# Tuning an antibody Fv against a sulfur carrier protein

The target was the molybdopterin synthase sulfur carrier subunit from Piscirickettsiaceae.

Target sequence: MLNVLYFASFREVLGQAEEQLAAEYQTVNELLEALAQRGETWQQALRDNQNLQIAVNHDVAQRETTIKAGDEIAFFPPVTGG

Starting Fv, with VH and VL each numbered sequentially: VH: QVQLQESGPGLVKPSETLSLTCTVSGFSNFLAEDHWVRQAPGKGLEWLGVIDFFGNRFYNTPFTSRLTISVDTSKNQFSLKLSSVTAADTAVYYCARVASSTSSHWGQGTLVTVSS VL: EIVLTQSPDFQSVTPKEKVTITCRASQSVGTVLHWYQQKPDQSPKLLIKHVSTLLSGIPSRFSGSGSGTDFTLTINSLEAEDAATYYCQQGSSILFTFGQGTKLEIK

Co-folded model of the target and the binder:
Amino acid sequence: MLNVLYFASFREVLGQAEEQLAAEYQTVNELLEALAQRGETWQQALRDNQNLQIAVNHDVAQRETTIKAGDEIAFFPPVTGG
Amino acid sequence: QVQLQESGPGLVKPSETLSLTCTVSGFSNFLAEDHWVRQAPGKGLEWLGVIDFFGNRFYNTPFTSRLTISVDTSKNQFSLKLSSVTAADTAVYYCARVASSTSSHWGQGTLVTVSS
Amino acid sequence: EIVLTQSPDFQSVTPKEKVTITCRASQSVGTVLHWYQQKPDQSPKLLIKHVSTLLSGIPSRFSGSGSGTDFTLTINSLEAEDAATYYCQQGSSILFTFGQGTKLEIK
């Protein structure tokens, strides 16, 4: 299982703070494509969002980052003012 | 070795503002969320609110008009203010830091009594 | 507005017996349901995350199950140190909620 976390405005836009998914994806990009199949809100908030920030297991990550069962994937906006 | 400590007055008069500070030591706050929870004597846990890593605040519905959570990053502290208190606000107040799915860390709790 | 209702509120139990505590959510929380243990005069301690994942150092006699709206915490062969109040907590919503608690006492 993957633990997928949504921070800040993503919680409100996507309607949830966290979910678990089957570990069927080799990269964050594959996960983003699967989430985008849910509809336009998911496409615009995540996959097509040029400012999307990603962390895997509390380390900043990229769309190409590999993922595996037990991983925690966080999606968040740019850290501004900090 | 993450440690949280609540501090503030243990006695507050009715109609005044309850003010508490939580001091956090021992780890990075990256993507962590800082919560306040209380427990009235002999009762269950009541979630009050959270401030997330990005500074967004979310409060339990009954408290939205009375509750303020703030942060002082330079001191690694976050704070609670609850205005217009009554005896019903007498409780042990806990601060907690939640690091997503990996851990949660709680302070020892501090009893605040609202009494004339 | 997700209400968690635990059952029972209180149970007096004999050591070595199996204990089952239920938590019912007013709407689906998927698998984002956690169990806390609180011993007298102590802060709550996270026991189980995401329904069934035991935290490091938690004895294997604790287990959790369920999904959606119906969840169960099981203590297989209760020990005296397990006397505590147990709370379920949902994190599916941005607004966390706790169940009302289940107090276990040793008889």

Every structure and outcome here was predicted, and none rests on a binding measurement.

## Round 1: VH F58Y

VH F58Y left predicted binding about the same. The phenylalanine had only grazed target R11 and E12, whereas tyrosine rested against E12 and hydrogen-bonded to it and to the backbone of target A8. These bonds may only have repaid the cost of taking polar groups out of water. The starting design remained the baseline.

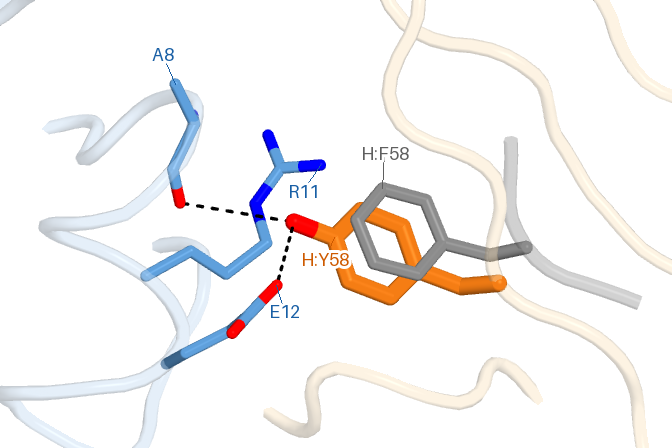
VH F58Y beside target A8, R11 and E12, with the old side chain in gray, the new one in orange and target residues in blue. In every panel, a dashed line is a polar contact in that particular model; the text goes by what most predictions agree on, which may be fewer bonds.

## Round 2: VH D52W

VH D52W made a much poorer predicted binder. The aspartate had sat at the fringe of target A8 and R11. With tryptophan, the complex could not be modelled reliably, so crowding by the large ring is only a plausible explanation. Aspartate stayed.

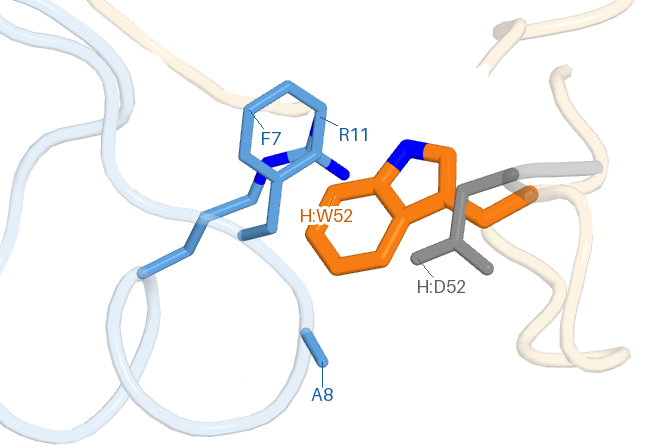
VH D52W, laid onto the baseline pose, near target F7, A8 and R11.

## Round 3: VH S100Y

With VH S100Y, the design was about as likely to bind as the baseline, by the model. Serine had lightly brushed target L5, H58 and E72. Tyrosine lay against these and reached target F7 and A74, but neighboring VH S101 lost its backbone hydrogen bond to E72. Gain and loss may have cancelled, and the mutation was not kept.

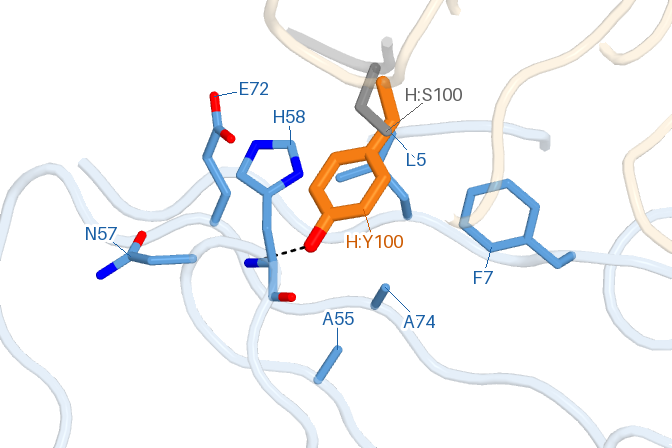
VH S100Y among target L5, F7, H58, E72 and A74.

## Round 4: VL V32K and S92M

Together, VL V32K and S92M were expected to reduce affinity. VL V32 had rested on target E18 and E19, while VL S92 made a backbone-to-backbone hydrogen bond with target A17. The variant gave no dependable binding geometry, leaving the new contacts unknown and the effects of the two mutations inseparable. Both were dropped.

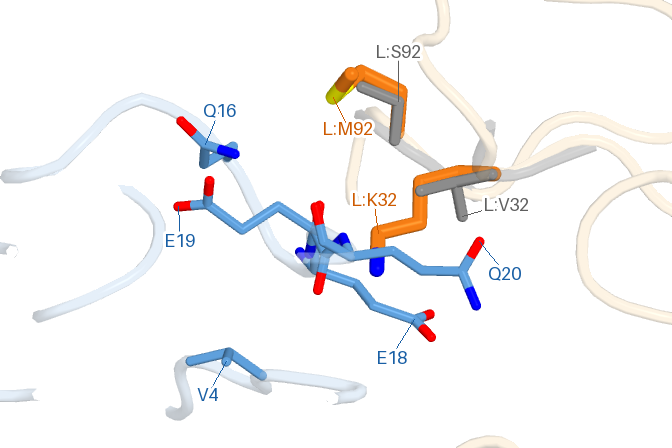
VL V32K and S92M, superimposed on the baseline pose, near target Q16, E18, E19 and Q20.

## Round 5: VL G91T and I94T

VL G91T and I94T produced a much better predicted binder. In this part of CDR-L3, glycine had skimmed target A17, and its replacement only skimmed A17 and E18. At VL 94, isoleucine had leaned on target R11, while threonine also reached target G15 and Q16. Elsewhere, VH S101 lost its backbone hydrogen bond to target E72.

Threonine is branched like isoleucine but smaller and more polar, which may suit this polar stretch of the target. Neither mutation was tested alone, so the credit belongs to the pair. Both entered the baseline.

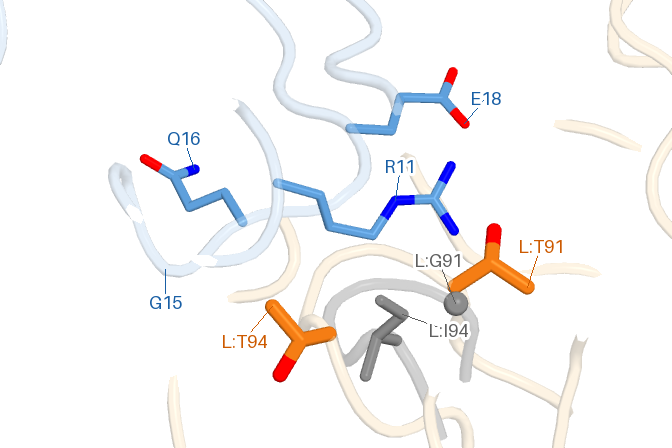
VL G91T and I94T with target R11, G15, Q16 and E18.

## Round 6: VL V32W

VL V32W made the design far less likely to bind, by the model. Valine had fitted against target E18 and E19, and the tryptophan variant could not be placed on the target with confidence. The site may lack room for so large a ring. The baseline kept valine.

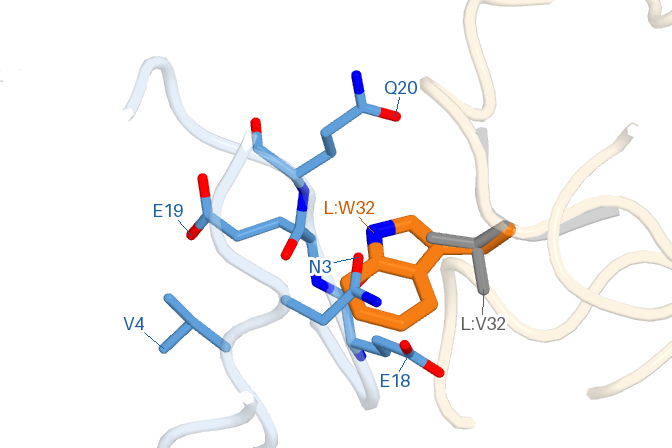
VL V32W, overlaid on the baseline pose, near target N3, V4, E18, E19 and Q20.

## Round 7: VL H50Y

VL H50Y was expected to make little difference. Tyrosine preserved the histidine's hydrogen bond to target E18 and added packing against target N3, E18 and Q20. VL T91 also bonded to E18, and VH D52 met target F7. The extra contacts brought no clear benefit, perhaps because histidine already supplied what mattered. It stayed in place.

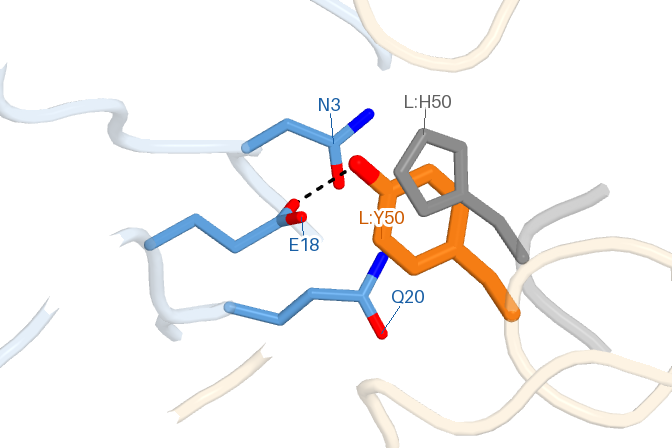
VL H50Y beside target N3, E18 and Q20.

## Round 8: VH F30V and VL G30D

With VH F30V and VL G30D, the modelled interface deteriorated sharply. The phenylalanine in CDR-H1 had covered target H58, V60 and F76, whereas valine made no lasting contact. VL 30 had no stable contact as either glycine or aspartate.

New hydrogen bonds from VH N29 to target H58 and from VH S101 to target E72 did not compensate. Losing the ring seems the likelier cause, although the added negative charge cannot be ruled out. Neither mutation was kept.

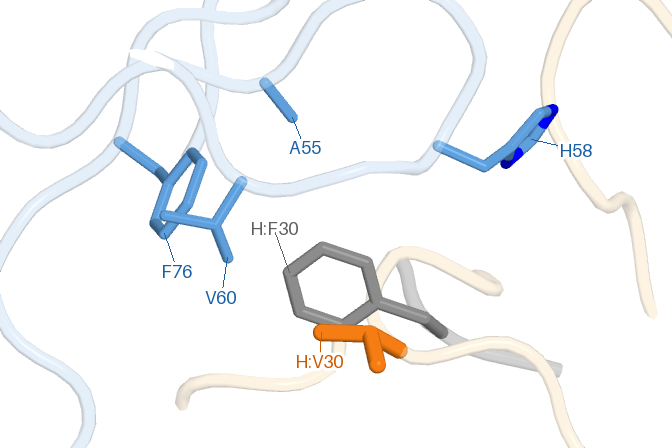
VH F30V with target A55, H58, V60 and F76.

## Round 9: VH F54I

VH F54I was expected to enhance affinity. The phenylalanine in CDR-H2 had contacted a hydrophobic patch formed by target F7, A8, F76, P77 and V79. Isoleucine gave up F7 but held the rest. Meanwhile, VH F30 reached target A55 and VH L31 reached target H58 and A74, although VL T94 lost its packing against target G15 and Q16.

A more compact hydrophobic side chain may have let CDR-H1 settle closer to the target. The mutation joined the baseline.

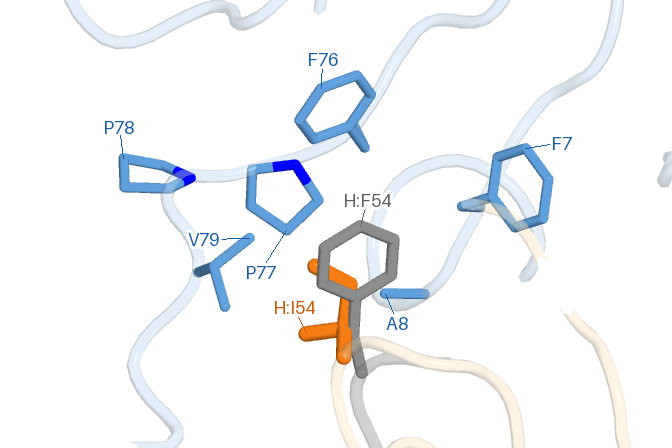
VH F54I among target F7, A8, F76, P77 and V79.

## Round 10: VH F30Y and VL H50T

Combining VH F30Y with VL H50T gave a far poorer predicted binder. VH F30 had spanned target A55, H58, V60 and F76, but tyrosine retained only H58. At VL 50, threonine hydrogen-bonded to target Q20 and stayed against it, giving up the histidine's bond and packing with target E18. VL T94 also lost a bond to the backbone of target R11.

A hydroxyl may fit poorly on the largely nonpolar patch, and threonine may be too short to reach E18. Either could explain the result, and both were discarded.

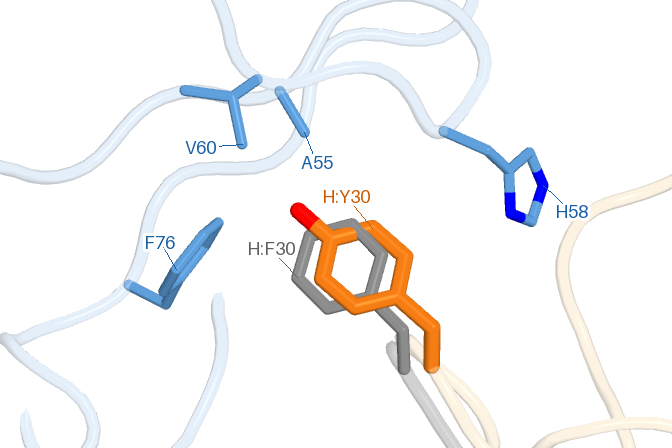
VH F30Y with target A55, H58, V60 and F76.

## Round 11: VH L31M

Predicted affinity held roughly steady with VH L31M. Like leucine, methionine lay against target F7, H58 and A74, though it let go of F76. VH N29 gained contact with target H58, while VH F30 lost target A55. The site appeared to accept either medium-sized hydrophobic residue, and leucine remained.

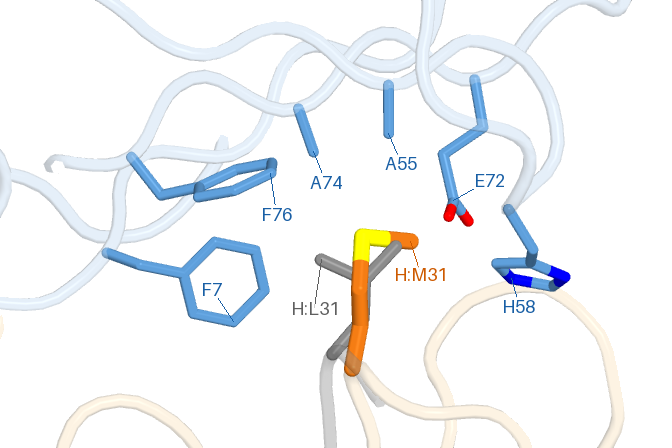
VH L31M among target F7, H58, A74 and F76.

## Round 12: VL V32K

On its own, VL V32K was expected to hurt binding badly. Lysine kept the valine's contact with target E19 and hydrogen-bonded to target Q16 and the E18 backbone, while VH S101 reached target N3. However, neither VL 32 nor VL H50 still packed against E18. VL T31 lost its bond to target Q20, and VH F30 slipped off target A55.

A positive charge beside glutamates looks attractive, but no salt bridge appeared. Taken with the tryptophan result, this suggests that a small side chain lets its neighbors sit properly. Valine was retained.

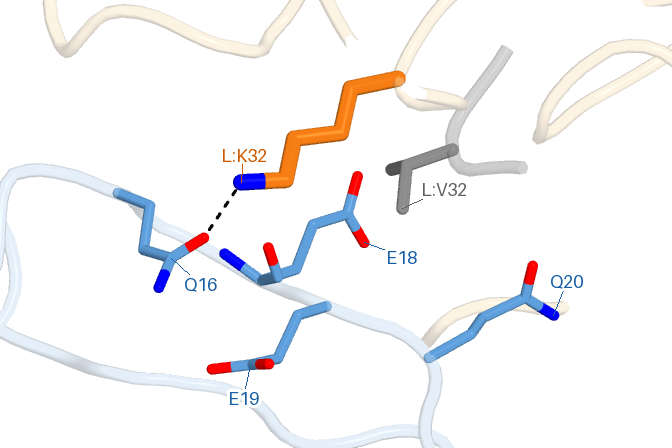
VL V32K beside target Q16, E18, E19 and Q20.

## Round 13: VH I54Y

The modelled interface deteriorated greatly with VH I54Y. Tyrosine kept the isoleucine's contacts with target A8, F76, P77 and V79, added P78, and hydrogen-bonded to the backbone from P77 to V79. Farther away, VH D52 lost target A8 and VH F58 lost target E12. VL T94 regained packing with target G15 and Q16 but lost its backbone bond to target R11.

Accommodating the ring may have shifted the rest of the interface. Isoleucine, now ahead of both aromatic residues tried here, stayed.

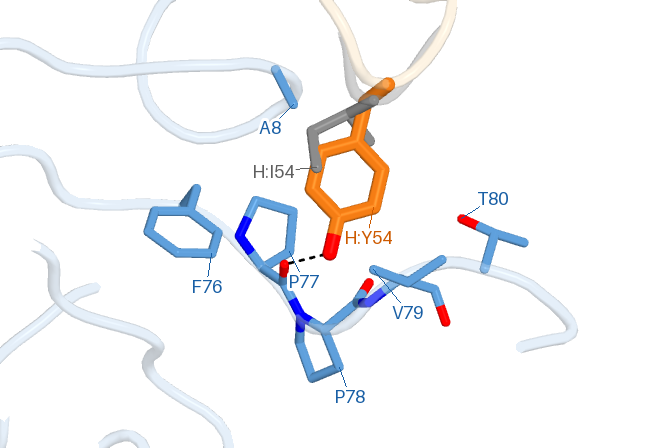
VH I54Y with target A8, F76, P77, P78 and V79.

## Round 14: VH E33F

By the model, VH E33F made binding less likely. Glutamate had touched target F7 and formed a salt bridge with target R11. Phenylalanine contacted both but could not pair with the charge. VH D52 took over the salt bridge while losing target A8, VH I54 lost target F76, and VH F30 lost target A55.

Although VL T94 regained packing with target G15 and Q16, the rearrangement apparently fell short of replacing the original charge pair. Glutamate was kept.

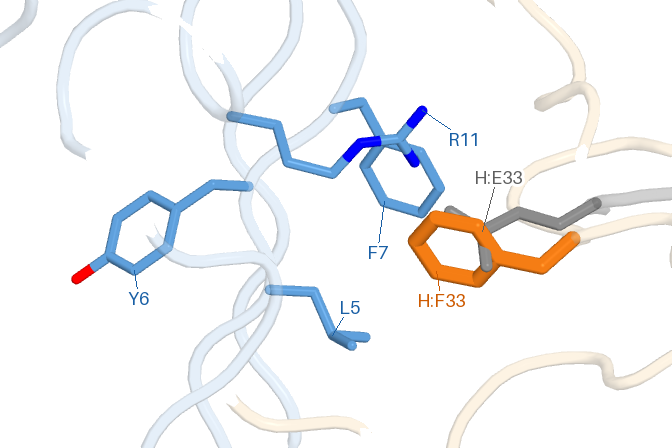
VH E33F near target L5, Y6, F7 and R11.

## Round 15: VH V50W and VL T94D

VH V50W with VL T94D was expected to reduce affinity steeply. Tryptophan pressed against target R11, which valine had scarcely reached. Aspartate also stayed against R11, but lacked the threonine's hydrogen bonds to R11 and the backbone of target Q16. Packing was lost between VH F30 and target A55, VH E33 and target F7, and VH D52 and target A8.

Aspartate cannot donate a side-chain hydrogen bond as threonine does, and tryptophan may have crowded R11. Their effects could not be separated, and the baseline stood.

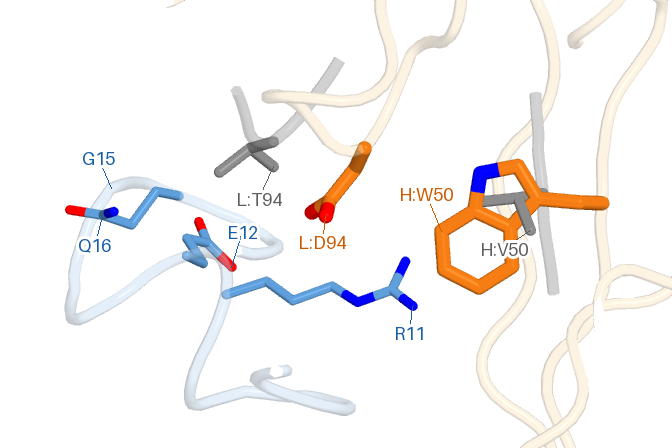
VH V50W and VL T94D around target R11, E12, G15 and Q16.

## Round 16: VH F53T

VH F53T yielded a much poorer predicted binder. Phenylalanine had stretched across target F7, F76 and V79, while threonine held no consistent contact. VH F30 also lost target A55 and H58, and VH L31 lost H58. The ring probably both covered the hydrophobic patch and steadied the adjacent loop, and it was retained.

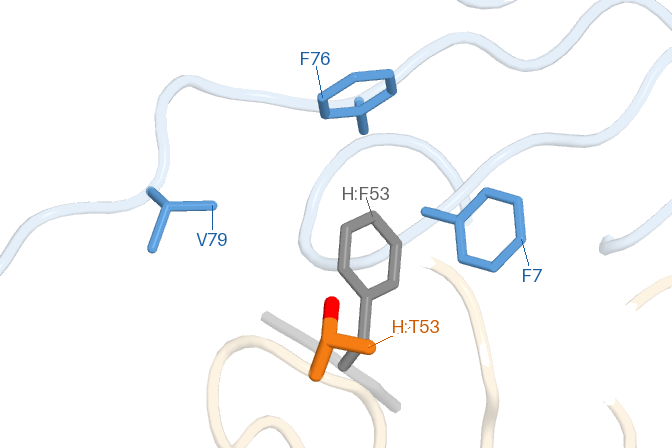
VH F53T with target F7, F76 and V79.

## Round 17: VH N56A

The modelled interface improved with VH N56A. Asparagine and alanine both sat against target A8, and the only other change was that VH D52 stopped packing against that residue. The contacts do not explain the gain, though a methyl group may be easier to bury there than a polar amide. The mutation was carried forward.

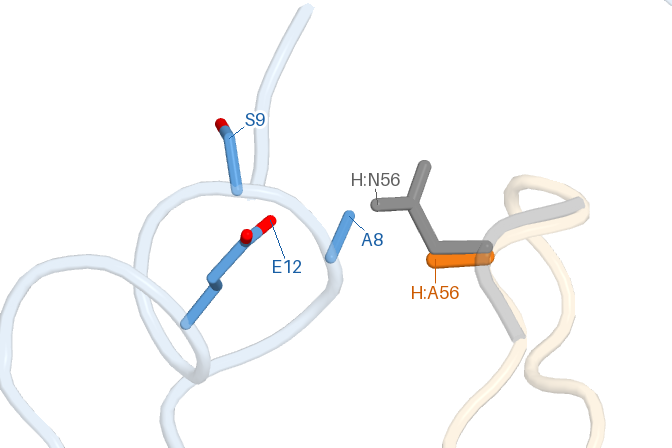
VH N56A beside target A8, S9 and E12.

## The best design

The best design combined VH F54I and N56A with VL G91T and I94T. It was a far better predicted binder than the start, with a confidently modelled interface.

Final sequence: VH: QVQLQESGPGLVKPSETLSLTCTVSGFSNFLAEDHWVRQAPGKGLEWLGVIDFIGARFYNTPFTSRLTISVDTSKNQFSLKLSSVTAADTAVYYCARVASSTSSHWGQGTLVTVSS VL: EIVLTQSPDFQSVTPKEKVTITCRASQSVGTVLHWYQQKPDQSPKLLIKHVSTLLSGIPSRFSGSGSGTDFTLTINSLEAEDAATYYCQQTSSTLFTFGQGTKLEIK

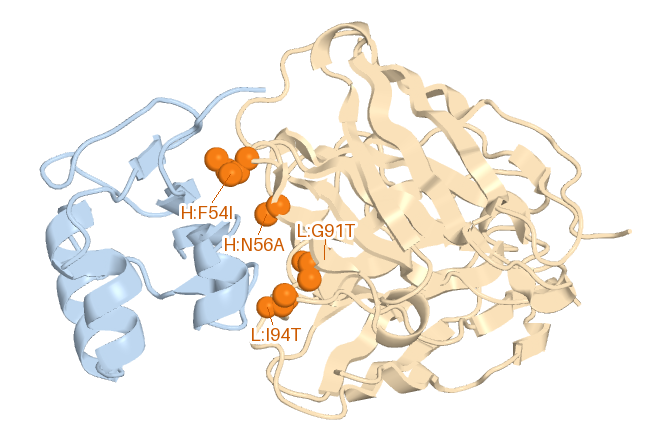
The whole final complex, with the target in pale blue, the binder in pale orange and the side chains that differ from the start as orange spheres.

## What this target wants from a binder

The predictions favored hydrophobic cover for the target surface around F7, H58, F76 and V79. That meant phenylalanine at VH 53 and probably at VH 30, leucine or methionine at VH 31, and isoleucine over an aromatic ring at VH 54. Next to target A8, alanine was preferred to asparagine at VH 56.

Around target R11, they favored a salt bridge from VH E33 and the threonine pair at VL 91 and 94, with T94 hydrogen-bonding to the target backbone. Along target A17 to Q20, the preferred arrangement had a compact valine at VL 32 and histidine or tyrosine at VL 50 to bond with E18, supported by hydrogen bonds from VL T31 and the VL S92 backbone.

The predictions argued against tryptophan at VH 52, long or bulky residues at VL 32, and removing the ring at VH 53 or the charge at VH 33. Paired mutations that replaced VH F30 or VL T94 also fared badly. Extra contacts alone were a poor guide: tyrosine added them at VH 58, VH 100 and VL 50 without clear benefit, and at VH 54 with a large predicted loss.